Researcher: The target is the putative defense protein Hdd11-like from Samia ricini.

Target sequence: YPTGAPPSACFDMIPGHAADVQTVPAPYTITTAVSSVKAGHSIDVVISGKTPEDKMAGILLEARQGDKIVGTWTVSPDDTFSQPLNCGEPNNAVTHKMHAKELDRQTVSYPWTAPKDLEGDVVFKVTIVKSYAVFWVGIESAPVKVLSH

Starting minibinder: SERERFRRVLERLFEEAARYSPFPEADVQEDLEEALEVFDGKFAKDPEEARRLLAGQRPYLADLFGVSPELFERVFRKYSRALGV

In silico complex, binder last:
């Protein structure tokens, strides 16, 4: 989408493209350097293509506890590839901006802030569009434990 | 054949939209060819579904070519009768 993901994509994370989702393993990873974070604190979430050819034209990135979209993301206003998205709450997702293909990214990193009142496991999920017909839905990180405060 | 005509008309639509694209010509041409193959393949399976999907894909195609939805809609309308949309 030119202005970010529609509300329906927030839930199912499916791009509305006319092509089928890829069923082969995605050539991207979504990782964190640590496996826990205190509620109200931030960690960096890194999404990376496995080779220089594995660039991302579009993304939809969320943190979930079960089916609930949780926490907030920090995206610089000067970021030429990404912008925050409101999926029911302010800045609880990250999506792409309209950009030239030369600005496609192999690797991106975004700070995620855990809610102050959350406790338990959170999984980061990302849908990645490589091209109009080539995309993967809901690639998951390992769980990150949010520690109560 | 009907499929060949659909593909040819769609290619003309995409080529016209691409002329307005701010993106490098080689990149736009690559995206054009990919999208064209998608709809050609859909048409081969189910012509009516391909037409319905094409009509619903206008905002995504505008984004693909880097043109405003309004401009893409104007270009699209020129070909919509020939596409059966």
């Amino acid at each position: 989408y030119p202005t970010g993901a529609p509300p329906s994509a927030c839930f199912d994370m499916i791009p509305g493209h006319a092509a089928d989702v890829q069923t082969v393993p995605a050539p991207y990873t979504i990782t964190t350097a640590v496996s826990s974070v205190k509620a109200g604190h931030s960690i960096d979430v890194v999404i990376s293509g496995k080779t220089p050819e594995d660039k991302m034209a579009g993304i939809l990135l969320e943190a979930r506890q079960g089916d609930k979209i949780v926490g907030t993301w920090t995206v610089s206003p000067d970021d030429t590839f990404s912008q925050p998205l409101n999926c029911g709450e302010p800045n609880n997702a990250v999506t792409h901006k309209m950009h030239a293909k030369e600005l496609d990214r192999q690797t991106v990193s975004y700070p995620w802030t855990a809610p102050k009142d959350l406790e338990g496991d959170v999984v980061f999920k990302v849908t990645i569009v490589k091209s109009y017909a080539v995309f993967w839905v809901g690639i998951e990180s390992a769980p990150v434990k949010v520690l109560s405060h | 054949s009907e499929r060949e005509r659909f593909r040819r008309v769609l290619e003309r639509l995409f080529e016209e939209a691409a002329r307005y694209s701010p993106f490098p010509e080689a990149d736009v041409q690559e995206d054009l060819e990919e999208a064209l193959e998608v709809f050609d393949g859909k048409f081969a399976k189910d012509p009516e579904e391909a037409r319905r999907l094409l009509a619903g894909q206008r905002p995504y195609l505008a984004d693909l070519f880097g043109v405003s939805p309004e401009l893409f809609e104007r270009v699209f309308r020129k070909y919509s009768r020939a596409l059966g949309v």

Modeller: All structures here are computed, and the binding effects are predicted from them, not measured.

Researcher: What does p.Gln57Ser + p.Leu64Ile + p.Gly66Val do, in the binder's helix 3 and the following loop?

Modeller: Predicted binding is weaker than at the start. Binder Gln57 hydrogen-bonds to target Tyr132 and the backbone of Gly16 and Ala18, while binder Leu64 rests against Tyr132 and Gly66 grazes target Met98. Serine may be too short to span glutamine's partners, but the mutant has no reliable pose to check.

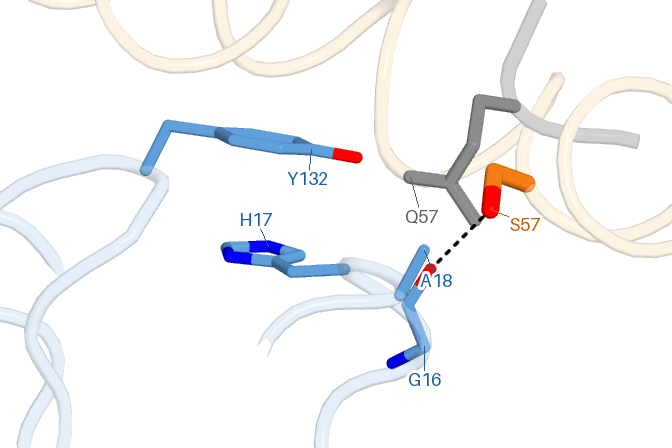
Close-up of p.Gln57Ser, with the old side chain gray, the new one orange, and target Gly16, His17, Ala18 and Tyr132 blue. Here and below, any dashes link polar atoms that lie close in one sampled model; a bond that most other predictions lack is treated as absent in the text.

Researcher: And p.Asp27Trp + p.Tyr60Leu + p.Asp63Tyr, across helices 2 and 3?

Modeller: It scores far below the start. Originally, binder Asp27 meets target Lys101, Tyr60 lies against target Tyr1, Gly16 and His17, and Asp63 touches target Pro2. Losing an acid near lysine and adding bulky rings could both hurt, though the new contacts are uncertain.

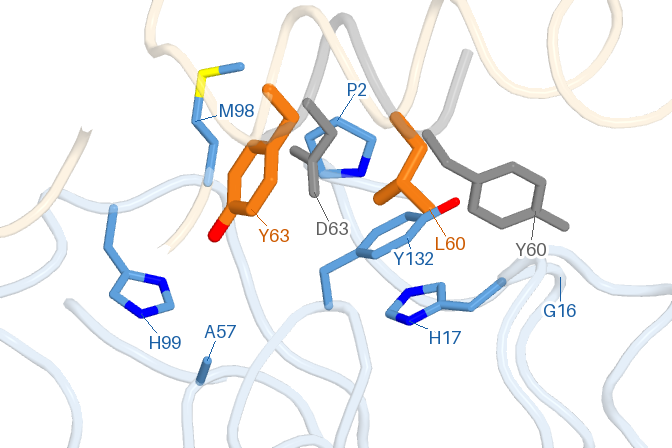
Substitutions p.Tyr60Leu + p.Asp63Tyr, with target Pro2, His17, Met98 and Tyr132.

Researcher: How about p.Asp27Ala + p.Ala35Ile + p.Gln57Phe?

Modeller: This ranks much lower, with no dependable placement. Phenylalanine cannot make binder Gln57's hydrogen bonds, alanine removes the charge near target Lys101, and isoleucine adds bulk where helix 2 meets target Tyr132. Their effects cannot be separated.

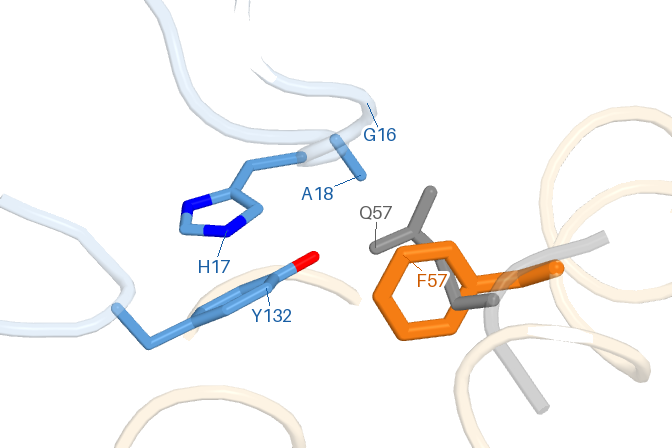
Substitution p.Gln57Phe beside target Gly16, His17, Ala18 and Tyr132.

Researcher: What happens with p.Asp27Trp + p.Tyr60Thr + p.Asp63Trp?

Modeller: The modelled interaction gets much weaker, so the start remains the running best. Tryptophans may fit poorly where small acids meet target Lys101 and Pro2, but no trustworthy pose confirms that.

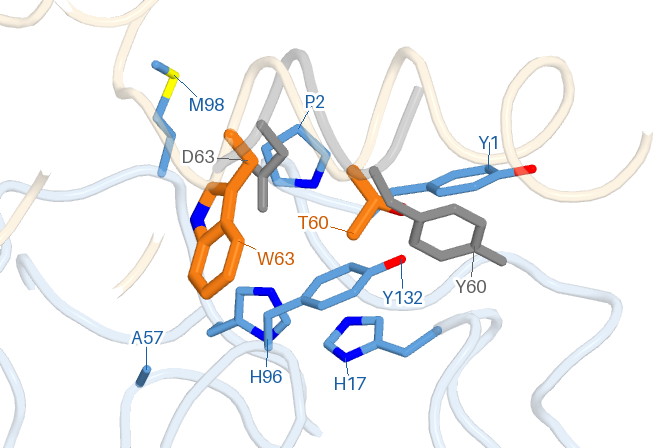
Substitutions p.Tyr60Thr + p.Asp63Trp, with target Tyr1, Pro2, His17 and His96.

Researcher: What about p.Tyr20Glu + p.Asp63Glu + p.Ala82Glu, in helices 1, 3 and 4?

Modeller: It scores slightly above the start and becomes the running best. Binder Glu63 keeps the contact with target Pro2, leans on Tyr1, and hydrogen-bonds to Tyr1's backbone and to His96. Its extra methylene plausibly supplies the reach. Binder Glu34 also settles against target Tyr132. Positions 20 and 82 make no lasting contact, though they may contribute.

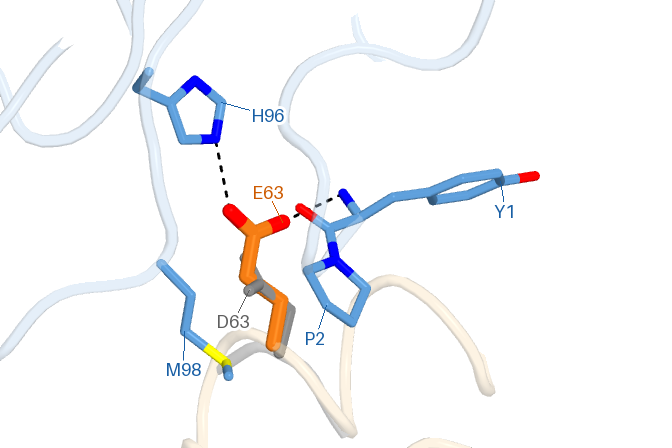
Substitution p.Asp63Glu among target Tyr1, Pro2, His96 and Met98.

Researcher: On that background, what of p.Phe39Leu + p.Pro59Ile + p.Tyr60Thr?

Modeller: The combination is predicted to be deleterious. In helix 2, Leu39 keeps target Ala18 but loses Tyr132. In helix 3, Ile59 loses target Tyr1, and Thr60 touches target His17 and Tyr132 but lacks tyrosine's hydrogen bond to the Gly16 backbone. Binder Gln57 also lets go of target Ala18. These losses apparently outweigh new packing by binder Val38 and Leu53.

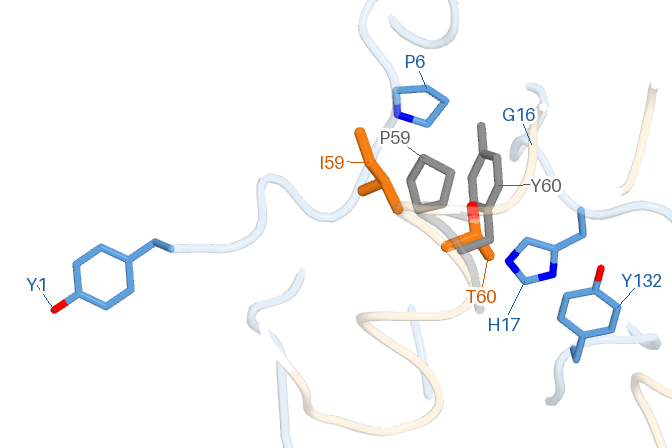
Substitutions p.Pro59Ile + p.Tyr60Thr, with target Tyr1, Gly16, His17 and Tyr132.

Researcher: And p.Ser1Gly + p.Ala35Val + p.Tyr60Val?

Modeller: Predicted binding is stronger, making this the running best. Binder Val35 presses on target Tyr132, which alanine only brushes, and Val60 trades target Tyr1, Gly16 and His17 for the same ring. Compact hydrophobic groups seem to suit it, although binder Phe39 and Leu61 lose touch with it and Glu63 loses its bond to target Tyr1. The binder's first residue has no steady contact either way.

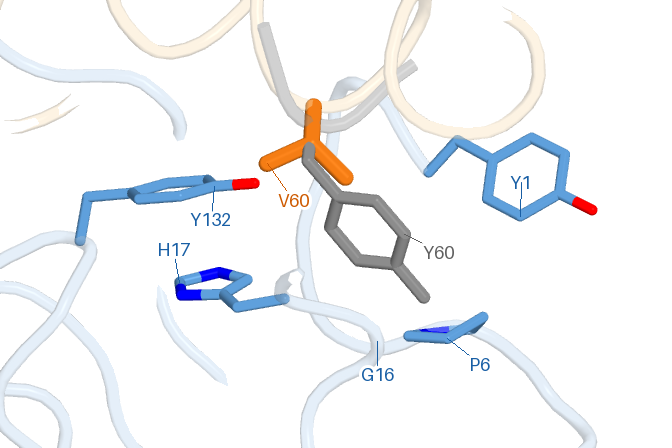
Substitution p.Tyr60Val near target Tyr1, Gly16, His17 and Tyr132.

Researcher: How does p.Asp31Glu + p.Lys42Phe + p.Leu64Trp fare?

Modeller: It ranks far lower. Binder Glu31 preserves helix 2's salt bridge to target Lys101, and loop residue Phe42 closes in on target Ala18. Trp64 spreads beyond target Tyr132 to Tyr1, Pro2, His17, Val129 and Ser131, while binder Val60 loses Tyr132. Tryptophan may disturb the fit around that ring, but the added contacts leave so large a drop unexplained.

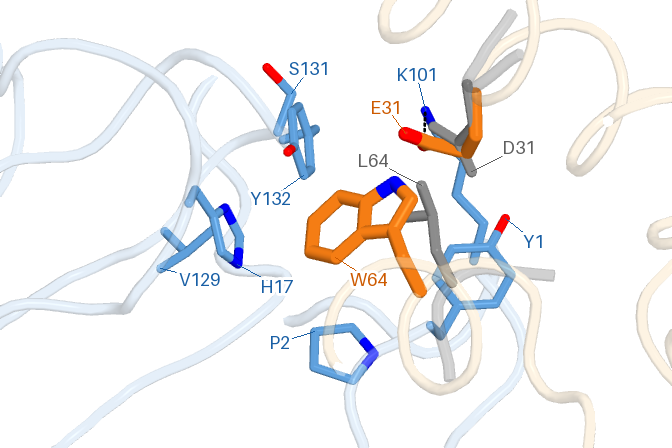
Substitutions p.Asp31Glu + p.Leu64Trp, with target Tyr1, His17, Lys101 and Tyr132.

Researcher: What comes of p.Glu11Arg + p.Phe43Pro + p.Lys78Arg, in helix 1, a loop and helix 4?

Modeller: This mutant ranks higher and is carried forward as the running best. None of these positions steadily touches the target before or after, so contacts do not explain the gain. Proline might stiffen the loop, but that is conjecture.

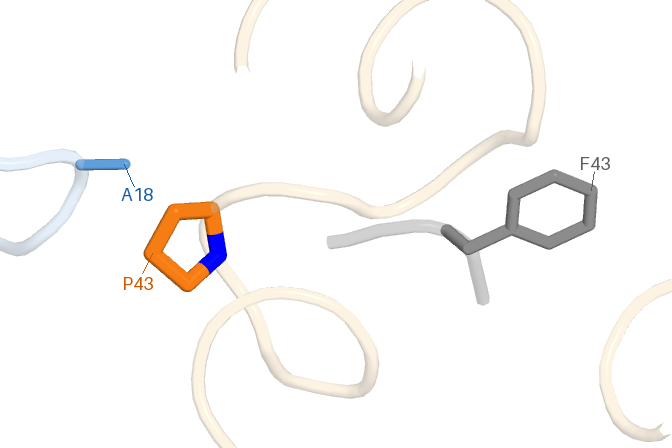
Substitution p.Phe43Pro and target Ala18, with the old binder laid onto the new pose.

Researcher: And p.Gln57Pro + p.Glu63Ser + p.Leu64Val, all in helix 3?

Modeller: Predicted binding is much weaker. In the running best, binder Glu63 now sits against target Thr3 and Met98 and hydrogen-bonds to His96 and the Gly4 backbone. Serine probably falls short of these, as valine may of target Tyr132. Proline removes glutamine's amide and can distort a helix. The mutant's own pose is unresolved.

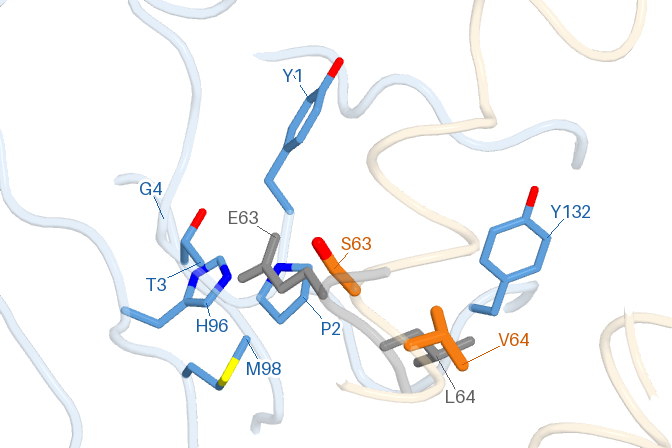
Substitutions p.Glu63Ser + p.Leu64Val, with target Thr3, Gly4, His96, Met98 and Tyr132.

Researcher: What if it is p.Gln57Pro + p.Val60Tyr + p.Glu63Ser?

Modeller: That scores far below the running best. Binder Tyr60 leaves target Tyr132 and covers Pro6, Pro15, Gly16 and His17, bonding to Gly16's backbone. However, Pro57 only skims glutamine's former partners, and Ser63 bonds to the backbone of target Pro2 instead of reaching Gly4 and His96. The lost polar contacts probably matter more than the added surface.

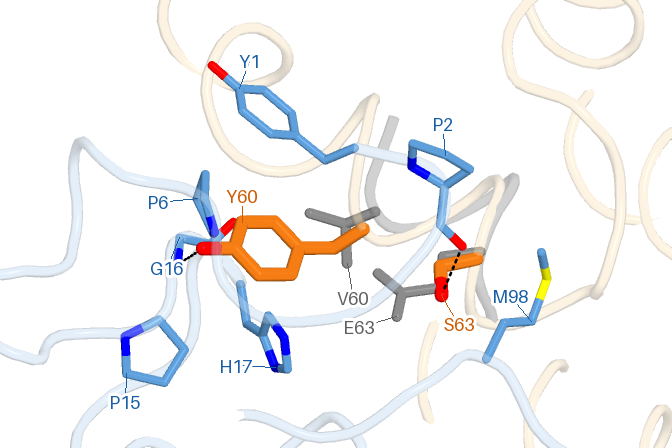
Substitutions p.Val60Tyr + p.Glu63Ser, with target Pro2, Pro6, Pro15, Gly16 and His17.

Researcher: And with tryptophan, p.Gln57Pro + p.Val60Trp + p.Glu63Ser?

Modeller: It too ranks far lower. Binder Trp60 contacts target Ala5, Pro6, Pro15, His17 and His96 and bonds to Pro15's backbone, but Pro57 and Ser63 hardly reach the target. Neither large ring at position 60 rescues that pair of substitutions.

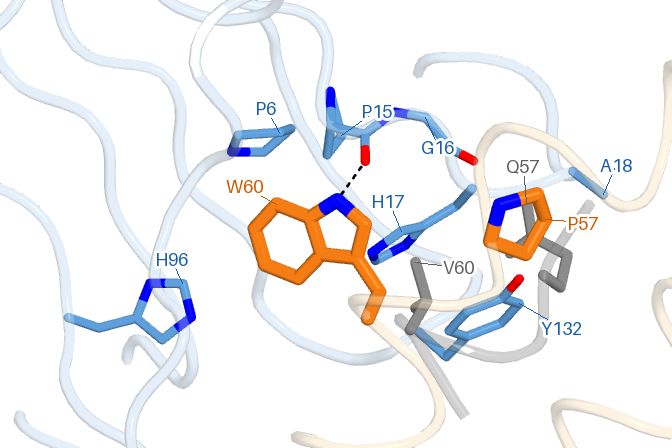
Substitutions p.Gln57Pro + p.Val60Trp, with target Pro6, Pro15, His17, His96 and Tyr132.

Researcher: What does p.Pro43Tyr + p.Leu53Ile + p.Pro69Glu do?

Modeller: It is predicted to be roughly neutral, and the running best stays. None of the old residues has a stable target contact, and neither does Tyr43. Ile53 in helix 3 just grazes target Ala18, as Glu69 in helix 4 does target Tyr1, consistent with peripheral positions.

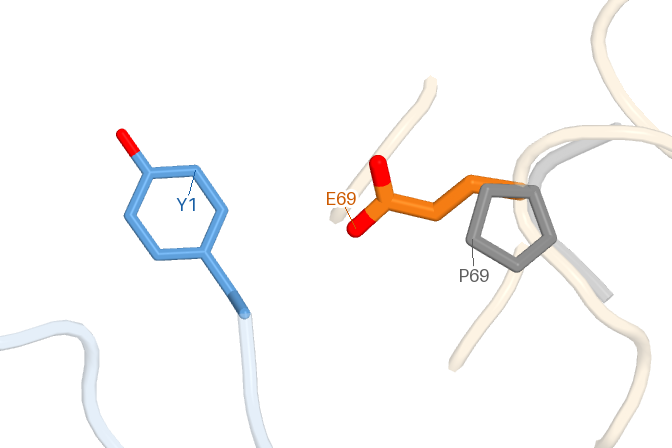
Substitution p.Pro69Glu beside target Tyr1.

Researcher: How about p.Glu34Tyr + p.Glu63Leu + p.Leu64Asp?

Modeller: The modelled interaction gets far weaker, and no convincing pose emerges. Binder Glu34, in helix 2, hydrogen-bonds to target Ser131 and the backbone of Tyr132 and Ala133, an arrangement tyrosine is unlikely to reproduce. Leu63 cannot make glutamate's bonds, and Asp64 puts a charge where leucine meets target Tyr132.

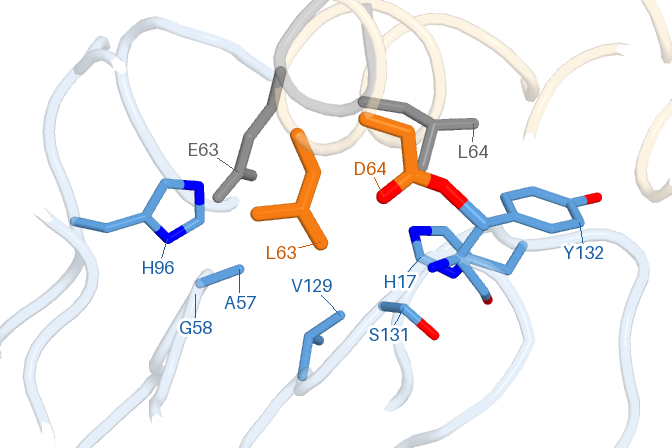
Substitutions p.Glu63Leu + p.Leu64Asp with target His17, His96, Ser131 and Tyr132, the old binder overlaid on the new pose.

Researcher: And p.Phe23Leu + p.Pro24Phe + p.Glu34Phe?

Modeller: This is predicted to be strongly deleterious. In the loop before helix 2, binder Phe23 rests on target His99 and Ala100, while Pro24 has no regular partner. Losing Glu34's carboxylate is a plausible cause, but the loop changes may share the blame, and the new geometry is uncertain.

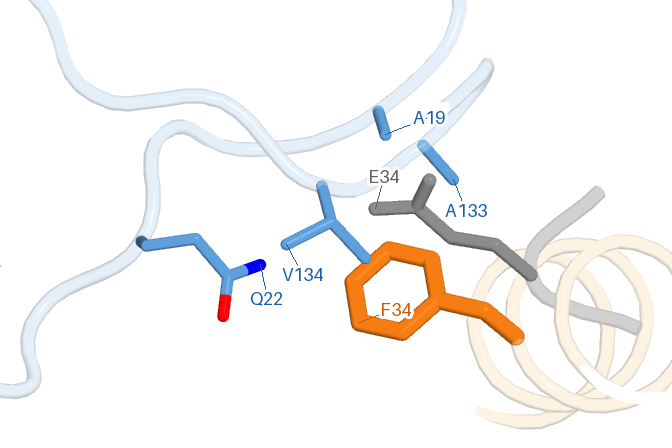
Substitution p.Glu34Phe with target Ala19, Gln22, Ala133 and Val134, the old binder superimposed on the new pose.

Researcher: Where does p.Glu34Ile + p.Gln57Lys + p.Glu63Tyr land?

Modeller: It scores far below the running best and cannot be placed reliably. The binder's hydrogen-bonding side chains facing target Ser131, Gly16 and His96 are all replaced together, which likely removes much of what orients it.

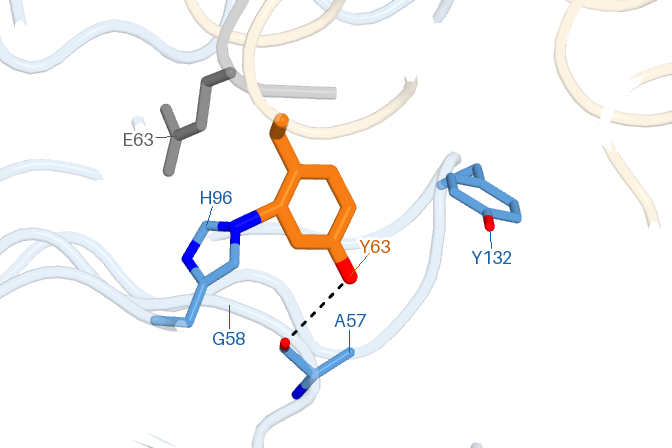
Substitution p.Glu63Tyr with target Ala57, Gly58, His96 and Tyr132, the old binder laid onto the new pose.

Researcher: What about p.Asp27Ser + p.Gln57Arg + p.Gly66Trp?

Modeller: Predicted binding is much weaker, with no settled pose. Arginine donates hydrogen bonds, but its length and charge may not suit glutamine's place between target Gly16 and Tyr132. Ser27 also drops the acid near target Lys101, and Trp66 replaces a flexible glycine near target Met98.

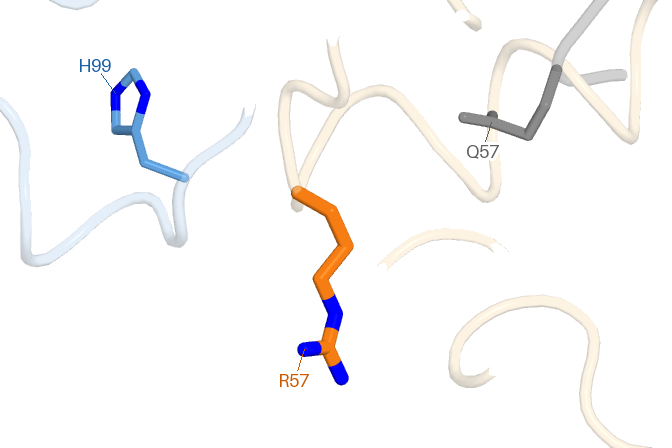
Substitution p.Gln57Arg and target His99, with the old binder overlaid on the new pose.

Researcher: And p.Phe23Leu + p.Val38Trp + p.Glu63Leu?

Modeller: It ranks lower. Binder Leu23 shifts from target His99 and Ala100 to Met98. Trp38, in helix 2, meets the same target residues as valine: Ala18, Ala19 and Tyr132. Leu63 gives up the bonds to target Gly4 and His96 and merely brushes Pro2. New polar contacts from binder Asp27 and Glu30 to target Lys101 apparently do not compensate.

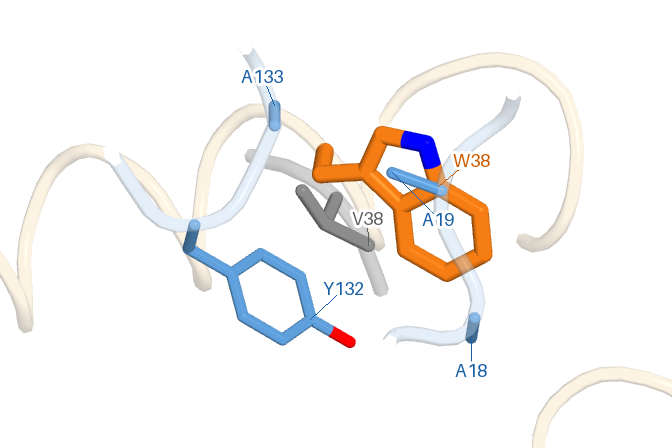
Substitution p.Val38Trp beside target Ala18, Ala19, Tyr132 and Ala133.

Researcher: Which design is best overall?

Modeller: The one carrying p.Ser1Gly + p.Glu11Arg + p.Tyr20Glu + p.Ala35Val + p.Phe43Pro + p.Tyr60Val + p.Asp63Glu + p.Lys78Arg + p.Ala82Glu. It ranks far higher than the start, with moderate confidence in its predicted interface.

Final sequence: GERERFRRVLRRLFEEAARESPFPEADVQEDLEEVLEVFDGKPAKDPEEARRLLAGQRPVLAELFGVSPELFERVFRRYSRELGV

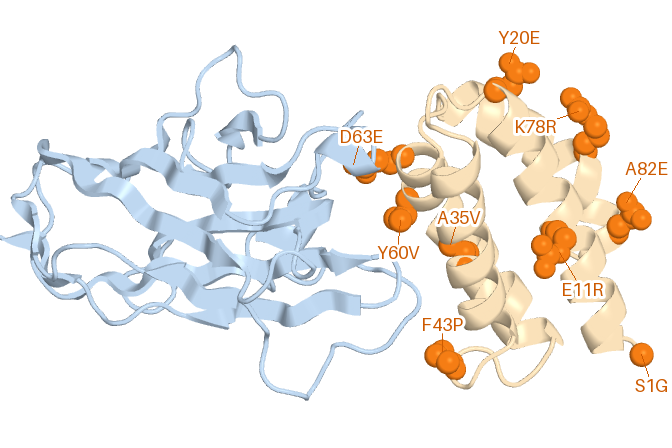
The whole final complex, with the target pale blue, the binder pale orange, and side chains that differ from the start as orange spheres.

Researcher: So what does this target want from a binder?

Modeller: The predictions favor modest hydrophobic side chains around target Tyr132, supplied by binder Val35, Val38, Val60 and Leu64. They also favor polar groups with the reach to hydrogen-bond: binder Glu34 for target Ser131 and the adjoining backbone, Gln57 for target Gly16 and Tyr132, and Glu63 for target Gly4 and His96. The best design keeps acids at 27 and 31 beside target Lys101, Phe23 against target His99 and Ala100, and Phe39 against target Ala18.

They disfavor replacing binder Glu34, Gln57, Glu63 or Leu64, and adding large aromatic residues simply to touch more surface. Because the substitutions come in groups, each single-position preference remains an inference.